The target is an RNA-guided endonuclease of the TnpB family from Bacillota, possibly just one domain of it.

Target sequence: MQKGIKFRIYPNREQKNFIHQTLRCCRFIYNRGLAMRKEGYENGEKIGYSQTSAMLTELKKQEEFVFLKAADSIALQQSLRDLDRGFVNFFQKRASYPTFKSKHNWFQSYRTVNQKDNIRIVGRYIKLPKLGFVKIRQSMEVEKINHVIIEHTPAGKYFAVLNVDFEPEPRSNAGGTIGIDVGIKAFYSDSNGNTVSNPRYLERSMRKLIREQRRLSRKQKDSHNREKQRIRVARVYEKVTNQRNDFLQKPSTMLVRENQ

The site is a mostly helical patch near the start of this chain, where aromatic and aliphatic side chains mix with glutamates and a few basic residues. The binder is a nanobody.

Starting sequence: EVQLVESGGGLVQPGGSLRLSCAASGFSFKFYGMSWVRQAPGKGLEWIGRIGLYGSTKYNPSLKSLVTISRDNSKNTLYLQMNSLRAEDTATYYCAKESPYAVFSIGLDGLDYWGQGTTVTVSS

Backbone model:
Amino acid sequence: MQKGIKFRIYPNREQKNFIHQTLRCCRFIYNRGLAMRKEGYENGEKIGYSQTSAMLTELKKQEEFVFLKAADSIALQQSLRDLDRGFVNFFQKRASYPTFKSKHNWFQSYRTVNQKDNIRIVGRYIKLPKLGFVKIRQSMEVEKINHVIIEHTPAGKYFAVLNVDFEPEPRSNAGGTIGIDVGIKAFYSDSNGNTVSNPRYLERSMRKLIREQRRLSRKQKDSHNREKQRIRVARVYEKVTNQRNDFLQKPSTMLVRENQ
Amino acid sequence: EVQLVESGGGLVQPGGSLRLSCAASGFSFKFYGMSWVRQAPGKGLEWIGRIGLYGSTKYNPSLKSLVTISRDNSKNTLYLQMNSLRAEDTATYYCAKESPYAVFSIGLDGLDYWGQGTTVTVSS
């Protein structure tokens, strides 16, 4: 079984610079892949992941694109896989048509994959591709790390979201007892079958986040009011993230690590 | 060094046609979108249109029936075909390279290198 576990990380100045370089390169490649797929469609050609991946390989051979070699190469490929997943979701009517990414986006992330143990936790550090050892606040053991999402939040914090393998613990309430003192069941029901429910406060905060993001999109670009709204969105986003982490930490299973 | 050299300008009669060329060097031409822009005497810059990395074109709506942009990546050359020319089409015509970060720019934004231009005069 697999789940996501979120840990706060504390990159140094050089590691922060690399993260942002990788974020910029991932945005660059995503946008070129999107343009390639859009232009291909307009010209009656079928352009998919394989063609965008080949484009990335060809770009890396050009001197004017040598900056791509300084980024996490796995992350660049994963950006093109994210684009492909976006098109799959669009054609299956689960999402809108993919859009170009802006450098003004307030939330940024990239995904990198564990290959030949290039991602591992050693003491109070996580080894990440081309980042070396990044200080991590780990509150739990993890077994197999499949991939990691590196996040930079509008509040200026950095996180590593680990996709890990886990074995669920058997519930102690198999005899029909429902309550907080008998494990995970405490989070979704009382004896009446309904919860007072941590998901409800999270759901309200998520709806607030969506509303505040809509308000931000309506503000004039580069205005003082837009900057004030951006900070408000960042605060709401951090609250949603903290509530999600608190909710995930209450079961006896492995939890997303969050210290806020 | 990026170089863009326009050619094919000159005097043409009203109703005539003209094909402009832009020879590109100093960059990997096939990896960049390209634009044509013009400037009539005493007037501001007017974006004509663009062609993407893979041949998709976009045009200024006011000019879309009069112009065709094409490219030949094997010759590193951008083309502008103009038909049914009128006196108001008298201008200096510029070839412009799009920034590698502006893969879907429309208009004048995102043009980082410009040619010196070629002059087209439409008169009797």
């Amino acid at each position: 079984m697999q789940k996501g576990i979120k840990f706060r990380i504390y990159p140094n100045r050089e590691q922060k610079n690399f993260i942002h370089q990788t974020l910029r390169c991932c945005r660059f490649i995503y946008n070129r892949g999107l343009a390639m797929r859009k232009e291909g469609y307009e010209n009656g050609e079928k352009i998919g992941y394989s063609q965008t991946s080949a484009m990335l390989t060809e770009l890396k051979k050009q001197e004017e694109f040598v900056f791509l070699k300084a980024a996490d190469s796995i992350a660049l490929q994963q950006s093109l896989r994210d684009l492909d997943r976006g098109f799959v979701n669009f054609f299956q009517k689960r999402a809108s048509y993919p859009t170009f990414k802006s450098k003004h986006n307030w939330f940024q992330s990239y995904r990198t994959v564990n290959q030949k143990d290039n991602i591992r936790i050693v003491g109070r550090y996580i080894k990440l591709p081309k980042l070396g050892f990044v200080k991590i606040r780990q509150s739990m053991e993890v077994e197999k790390i499949n991939h990691v999402i590196i996040e930079h939040t509008p509040a200026g914090k950095y996180f590593a979201v680990l996709n890990v393998d886990f074995e669920p613990e058997p519930r102690s309430n198999a005899g029909g007892t429902i309550g907080i003192d008998v494990g995970i069941k405490a989070f979704y029901s009382d004896s009446n079958g309904n919860t007072v429910s941590n998901p409800r406060y999270l759901e309200r905060s998520m709806r607030k986040l969506i509303r505040e993001q809509r308000r931000l999109s309506r503000k004039q670009k580069d205005s003082h009011n837009r900057e004030k709204q951006r900070i408000r969105v960042a605060r709401v986003y951090e609250k949603v993230t903290n509530q999600r982490n608190d909710f995930l930490q209450k079961p006896s299973t492995m939890l997303v690590r969050e210290n806020q | 060094e990026v170089q863009l050299v326009e050619s094919g300008g000159g005097l043409v009669q009203p109703g005539g046609s003209l094909r402009l060329s832009c020879a590109a060097s100093g960059f990997s031409f096939k990896f960049y979108g390209m634009s044509w822009v013009r400037q009539a005497p005493g007037k501001g810059l007017e974006w004509i249109g663009r062609i993407g990395l893979y041949g998709s074109t976009k045009y200024n709506p006011s000019l879309k029936s009069l112009v065709t942009i094409s490219r030949d990546n094997s010759k590193n050359t951008l083309y502008l075909q103009m038909n049914s020319l009128r006196a108001e089409d008298t201008a200096t015509y510029y070839c412009a390279k799009e920034s590698p970060y502006a893969v879907f720019s429309i208009g004048l934004d995102g043009l980082d290198y410009w040619g010196q231009g070629t002059t087209v005069t439409v008169s009797s």

Numbering is sequential along each chain and follows no antibody scheme. All structures here are models, and every effect on binding is predicted by scoring them, not measured. Each mutant is made from, and compared with, the best design so far, called the incumbent.

## Mutant 1: P100L

P100L in CDR3 is predicted to bind more weakly. The binder's Pro100 rests against target Phe28 and Phe65, whereas the leucine version cannot be placed reliably. Being hydrophobic is apparently not enough here.

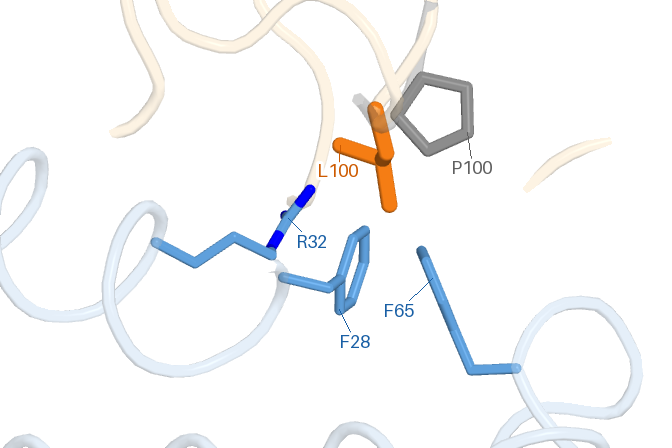
P100L laid onto the earlier pose near target Phe28, Arg32 and Phe65, with the old side chain gray, the new one orange and target residues blue. These views use one predicted model apiece and draw its polar contacts as dashes; the text follows the consensus of the predictions, so the two can differ.

## Mutant 2: I106T

I106T in CDR3 scores about level with the incumbent and is not kept. The pose shifts, but neither isoleucine nor the smaller, polar threonine makes a steady target contact.

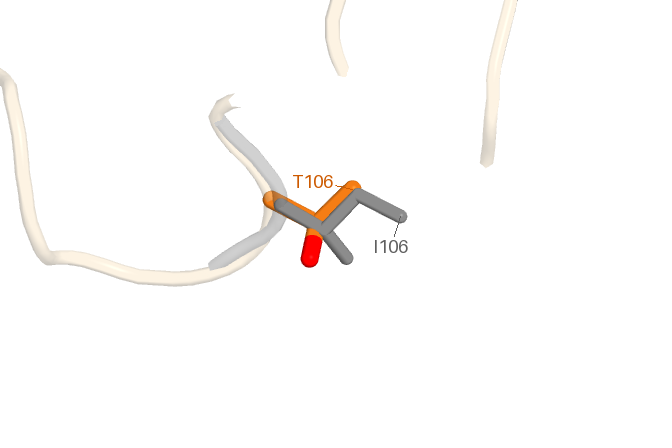
I106T, with the old binder laid onto the new pose.

## Mutant 3: L108F

The calculation is indifferent to L108F, so the starting design stays. This CDR3 position has no lasting contact with the target as either leucine or phenylalanine.

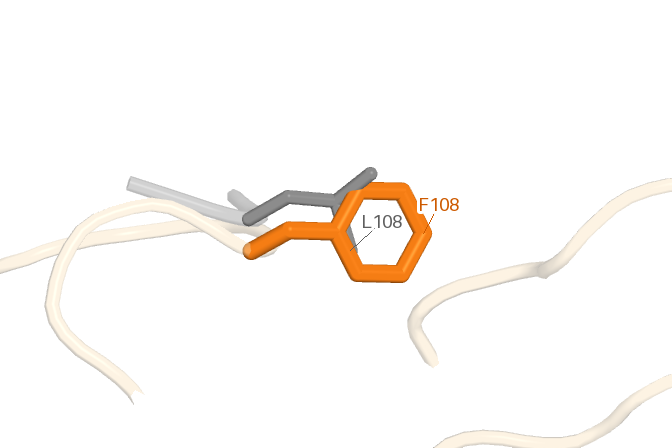
L108F, with no target residue close enough to draw.

## Mutant 4: L53F

L53F in CDR2 is computed to be favorable and becomes the incumbent. Leu53 offers a backbone hydrogen bond to target Glu39, while Phe53 lies against target Ala35 and Met36. The pose shifts, and the binder's Gly55 now supplies a backbone bond to Glu39. The likely benefit is that the ring covers nonpolar helix surface while the glutamate still has a partner.

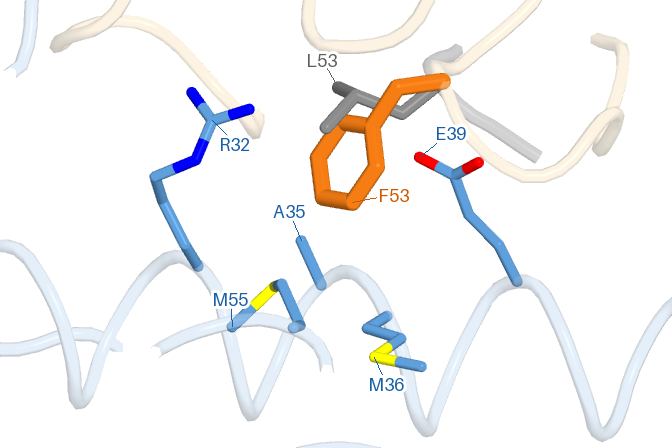
L53F among target Arg32, Ala35, Met36, Glu39 and Met55.

## Mutant 5: S56K

S56K in CDR2 is strongly disfavored by the calculation. Ser56 sits against target Glu39 and hydrogen-bonds to Glu42. Lysine might seem a natural partner for those acids, but the mutant finds no dependable pose, perhaps because a long side chain cannot fit where serine does.

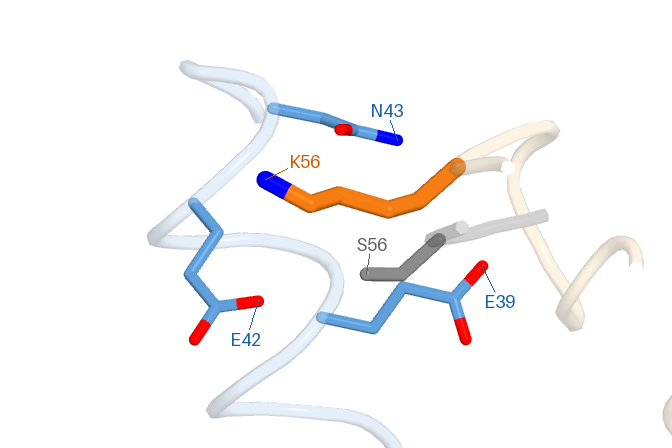
S56K beside target Glu39, Glu42 and Asn43.

## Mutant 6: L108F

On the Phe53 background, L108F is again computed to be neutral and is set aside. Neither side chain engages the target consistently.

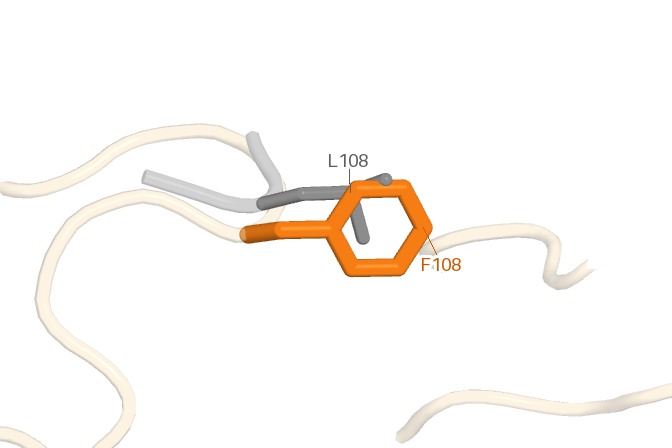
L108F, with no target residue within drawing range.

## Mutant 7: P100K

The P100K mutant is expected to be a stronger binder, and the mutation is carried forward with L53F. In the incumbent, Pro100 touches target Phe28 and Phe65 and makes a backbone hydrogen bond to Arg32. In a shifted pose, Lys100 keeps that bond and the Phe65 contact, trades Phe28 for target Phe67, and hydrogen-bonds to the backbone of target Glu64. Lysine plausibly suits the spot because its methylenes can lie along aromatic rings while its amine donates a hydrogen bond.

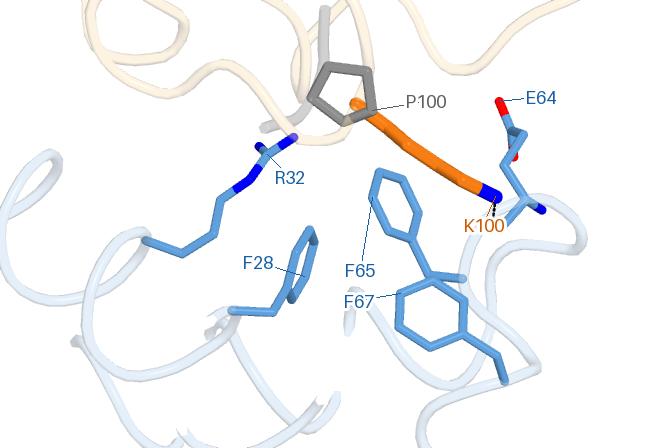
P100K with target Phe28, Arg32, Glu64, Phe65 and Phe67.

## Mutant 8: Y54R+K58R

Y54R+K58R, both in CDR2, is neither superior nor inferior by the score, and the incumbent stands. Arg54 retains tyrosine's contacts with target Met36 and Glu39 and its backbone bonds to Glu39 and Asn43. It gives up packing against target Gly40, Glu45 and Ile47, but turns a hydrogen bond with Glu45 into a salt bridge.

Arg58 preserves the salt bridge to target Glu42 while bringing positive charge near target Lys38, and the binder's Phe53 loses touch with target Arg32. Gains and losses may cancel, though the two mutations cannot be separated.

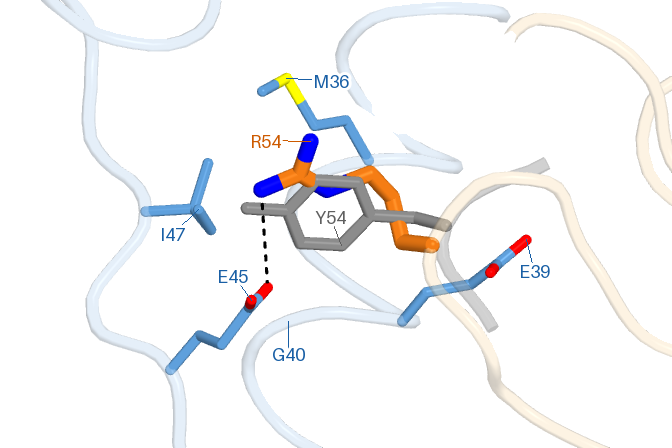
Y54R with target Met36, Glu39, Gly40, Glu45 and Ile47.

## Mutant 9: F31I

F31I in CDR1 is predicted to bind much more weakly. Phe31 nestles among target Glu58, Leu59, Gln62 and Phe65, with a backbone bond to Arg32. Isoleucine loses only Glu58 locally, but the pose moves: the binder's Ser28 loses its hydrogen bonds to target Glu64, and its Phe53 leaves target Arg32. A flat ring may be needed to seat the surrounding loops.

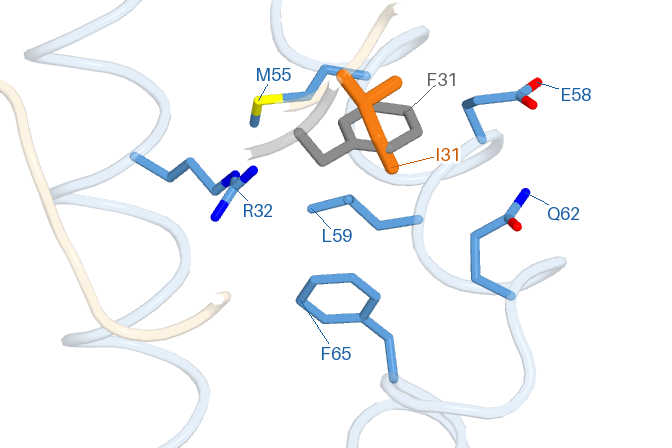
F31I with target Arg32, Glu58, Leu59, Gln62 and Phe65.

## Mutant 10: F53Y+K100E

F53Y+K100E is far inferior by the score. Tyr53 stays against target Arg32 and hydrogen-bonds to its backbone, but abandons the incumbent's packing with target Ala35, Met36 and Met55. Glu100 only grazes target Phe28 and Arg32, with none of lysine's hydrogen bonds.

The pose shifts, and despite some new packing elsewhere, the binder's Tyr54 and Gly55 lose bonds to target Glu45 and Glu39, respectively. A hydroxyl on a nonpolar patch and an acid near target Glu64 are both plausible costs, but neither is tested alone.

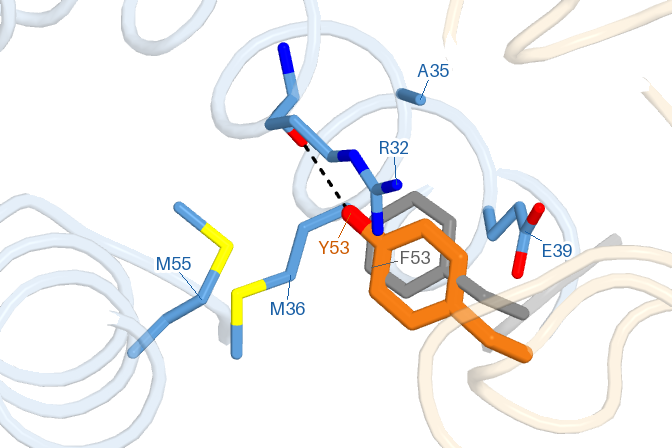
F53Y among target Arg32, Ala35, Met36, Glu39 and Met55.

## Mutant 11: K100F

The calculation heavily disfavors K100F. The new ring meets target Phe28 and Arg32 instead of Phe65 and Phe67, and lysine's hydrogen bonds disappear. The binder's Phe31 also parts from target Gln62 and Phe65, and its Phe53 from target Met55, suggesting that bulk here unsettles the other loops.

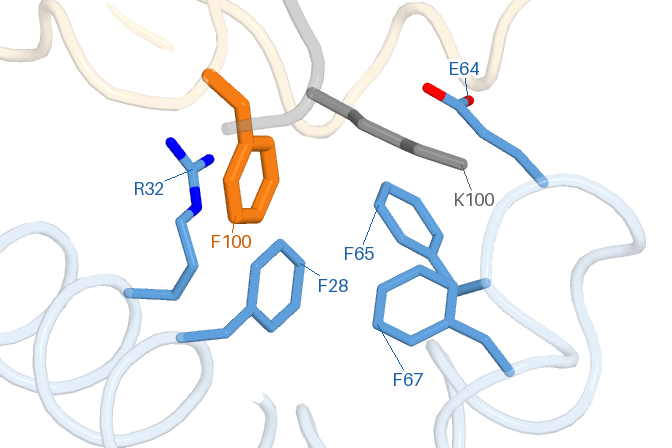
K100F with target Phe28, Arg32, Glu64, Phe65 and Phe67.

## Mutant 12: S56H

S56H is computed to be highly unfavorable. Histidine touches target Glu39 and Glu42 and still hydrogen-bonds to the latter. However, serine's backbone bond to Glu39 is gone, as is the salt bridge from the binder's Lys58 to Glu42. Together with S56K, this suggests that the position needs a small residue.

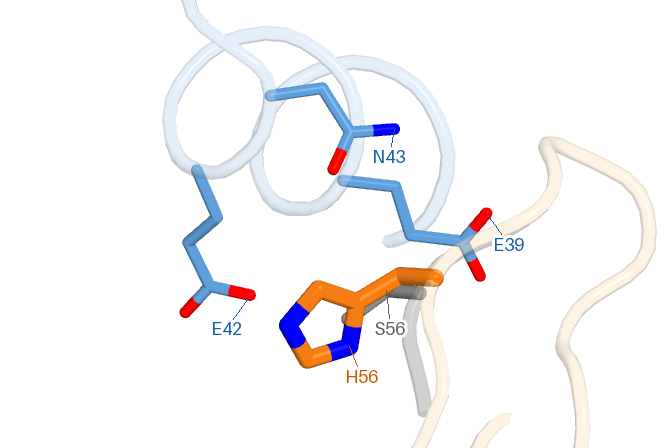
S56H beside target Glu39, Glu42 and Asn43.

## Mutant 13: Y54T

With Y54T, the design is expected to be a much weaker binder. Threonine still contacts target Met36 and Glu39, hydrogen-bonding to the latter, but lacks tyrosine's links to Gly40, Asn43, Glu45 and Ile47. The binder's Gly55 and Ser56 also lose their backbone bonds to Glu39. A new salt bridge from binder Arg50 to that glutamate apparently cannot make up for the shorter reach.

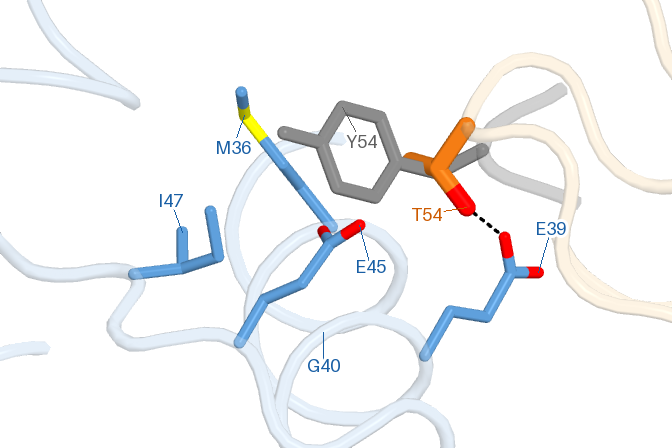
Y54T with target Met36, Glu39, Gly40, Glu45 and Ile47.

## Mutant 14: F31K

By the score, F31K is greatly inferior. No reliable pose emerges, so there are no new contacts to inspect. Presumably a flexible, charged side chain is a poor substitute for a ring against target Leu59 and Phe65.

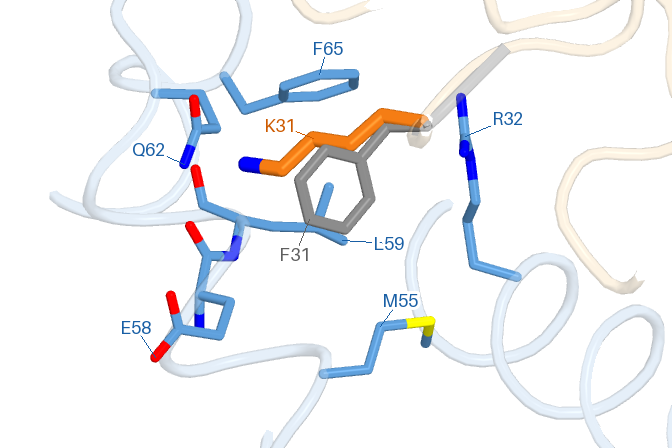
F31K laid onto the earlier pose, near target Glu58, Leu59, Gln62 and Phe65.

## Mutant 15: F31Y

F31Y is predicted to bind about as tightly as the incumbent, which stays. Tyrosine keeps the backbone bond to target Arg32 and the packing with Leu59, Gln62 and Phe65. Like isoleucine it loses target Glu58, so that contact seems dispensable, and the aromatic ring looks like the important feature.

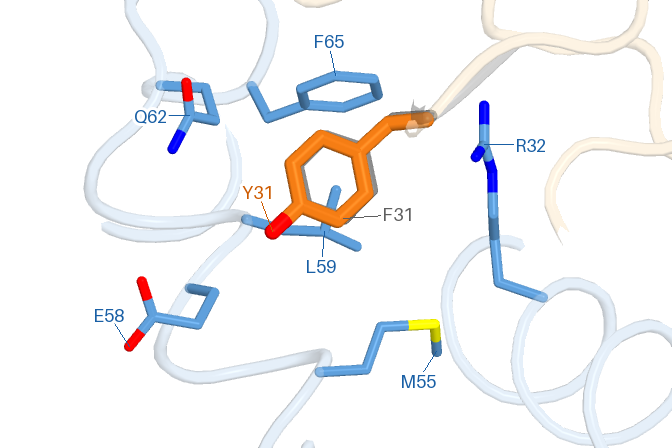
F31Y with target Arg32, Glu58, Leu59, Gln62 and Phe65.

## Mutant 16: F104D+L108F

F104D+L108F in CDR3 is favored by the calculation, and both mutations are kept. Like the phenylalanine it replaces, Asp104 touches the target's Phe100, and it adds a salt bridge to target Lys38. The binder's Lys58 meanwhile loses its bridge to target Glu42, and position 108 still makes no steady contact. The new charge pair is a plausible explanation, since L108F is neutral on earlier backgrounds, but F104D is never tested alone.

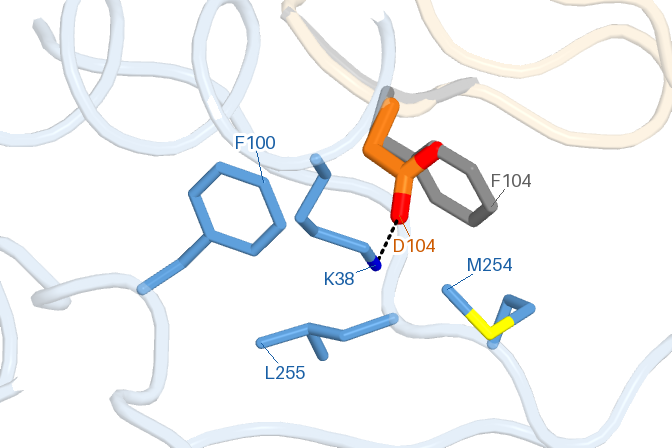
F104D near target Lys38, Phe100, Met254 and Leu255, with the old binder laid onto the new pose.

## What the predictions favor

The best design overall is L53F+P100K+F104D+L108F. It is predicted to bind far more tightly than the start, with a confidently modelled interface.

Final sequence: EVQLVESGGGLVQPGGSLRLSCAASGFSFKFYGMSWVRQAPGKGLEWIGRIGFYGSTKYNPSLKSLVTISRDNSKNTLYLQMNSLRAEDTATYYCAKESKYAVDSIGFDGLDYWGQGTTVTVSS

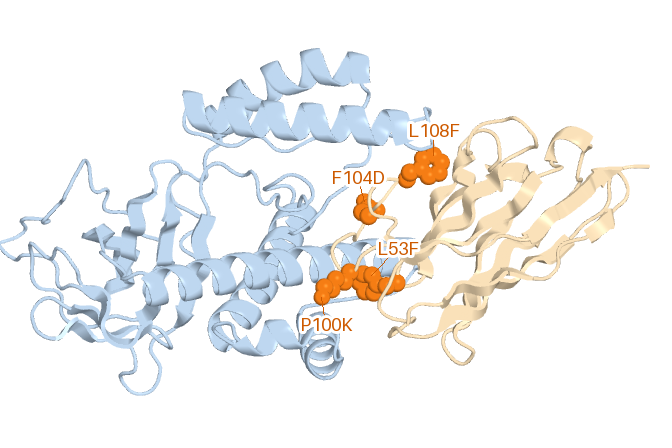
The final complex, with the target pale blue, the binder pale orange and the side chains that differ from the start as orange spheres.

In CDR1, the predictions favor an aromatic ring at 31 against target Leu59 and Phe65, with Ser28 bonding to target Gln62 and Glu64. In CDR2, they favor phenylalanine at 53 over target Ala35, Met36 and Met55, and a far-reaching residue such as tyrosine at 54. The small Gly55 and Ser56 supply backbone bonds to target Glu39.

In CDR3, lysine is preferred at 100, where it combines packing with a bond to the target's backbone. Aspartate at 104 pairs with target Lys38 in the best design. The binder's Tyr32, Tyr101 and Val103 add packing but are never varied, while the substitutions at 106 and 108 make little difference on their own.

The calculations argue against nonaromatic residues at binder position 31, a short side chain at 54, larger ones at 56, leucine or phenylalanine at 100, and the combination of Tyr53 with Glu100.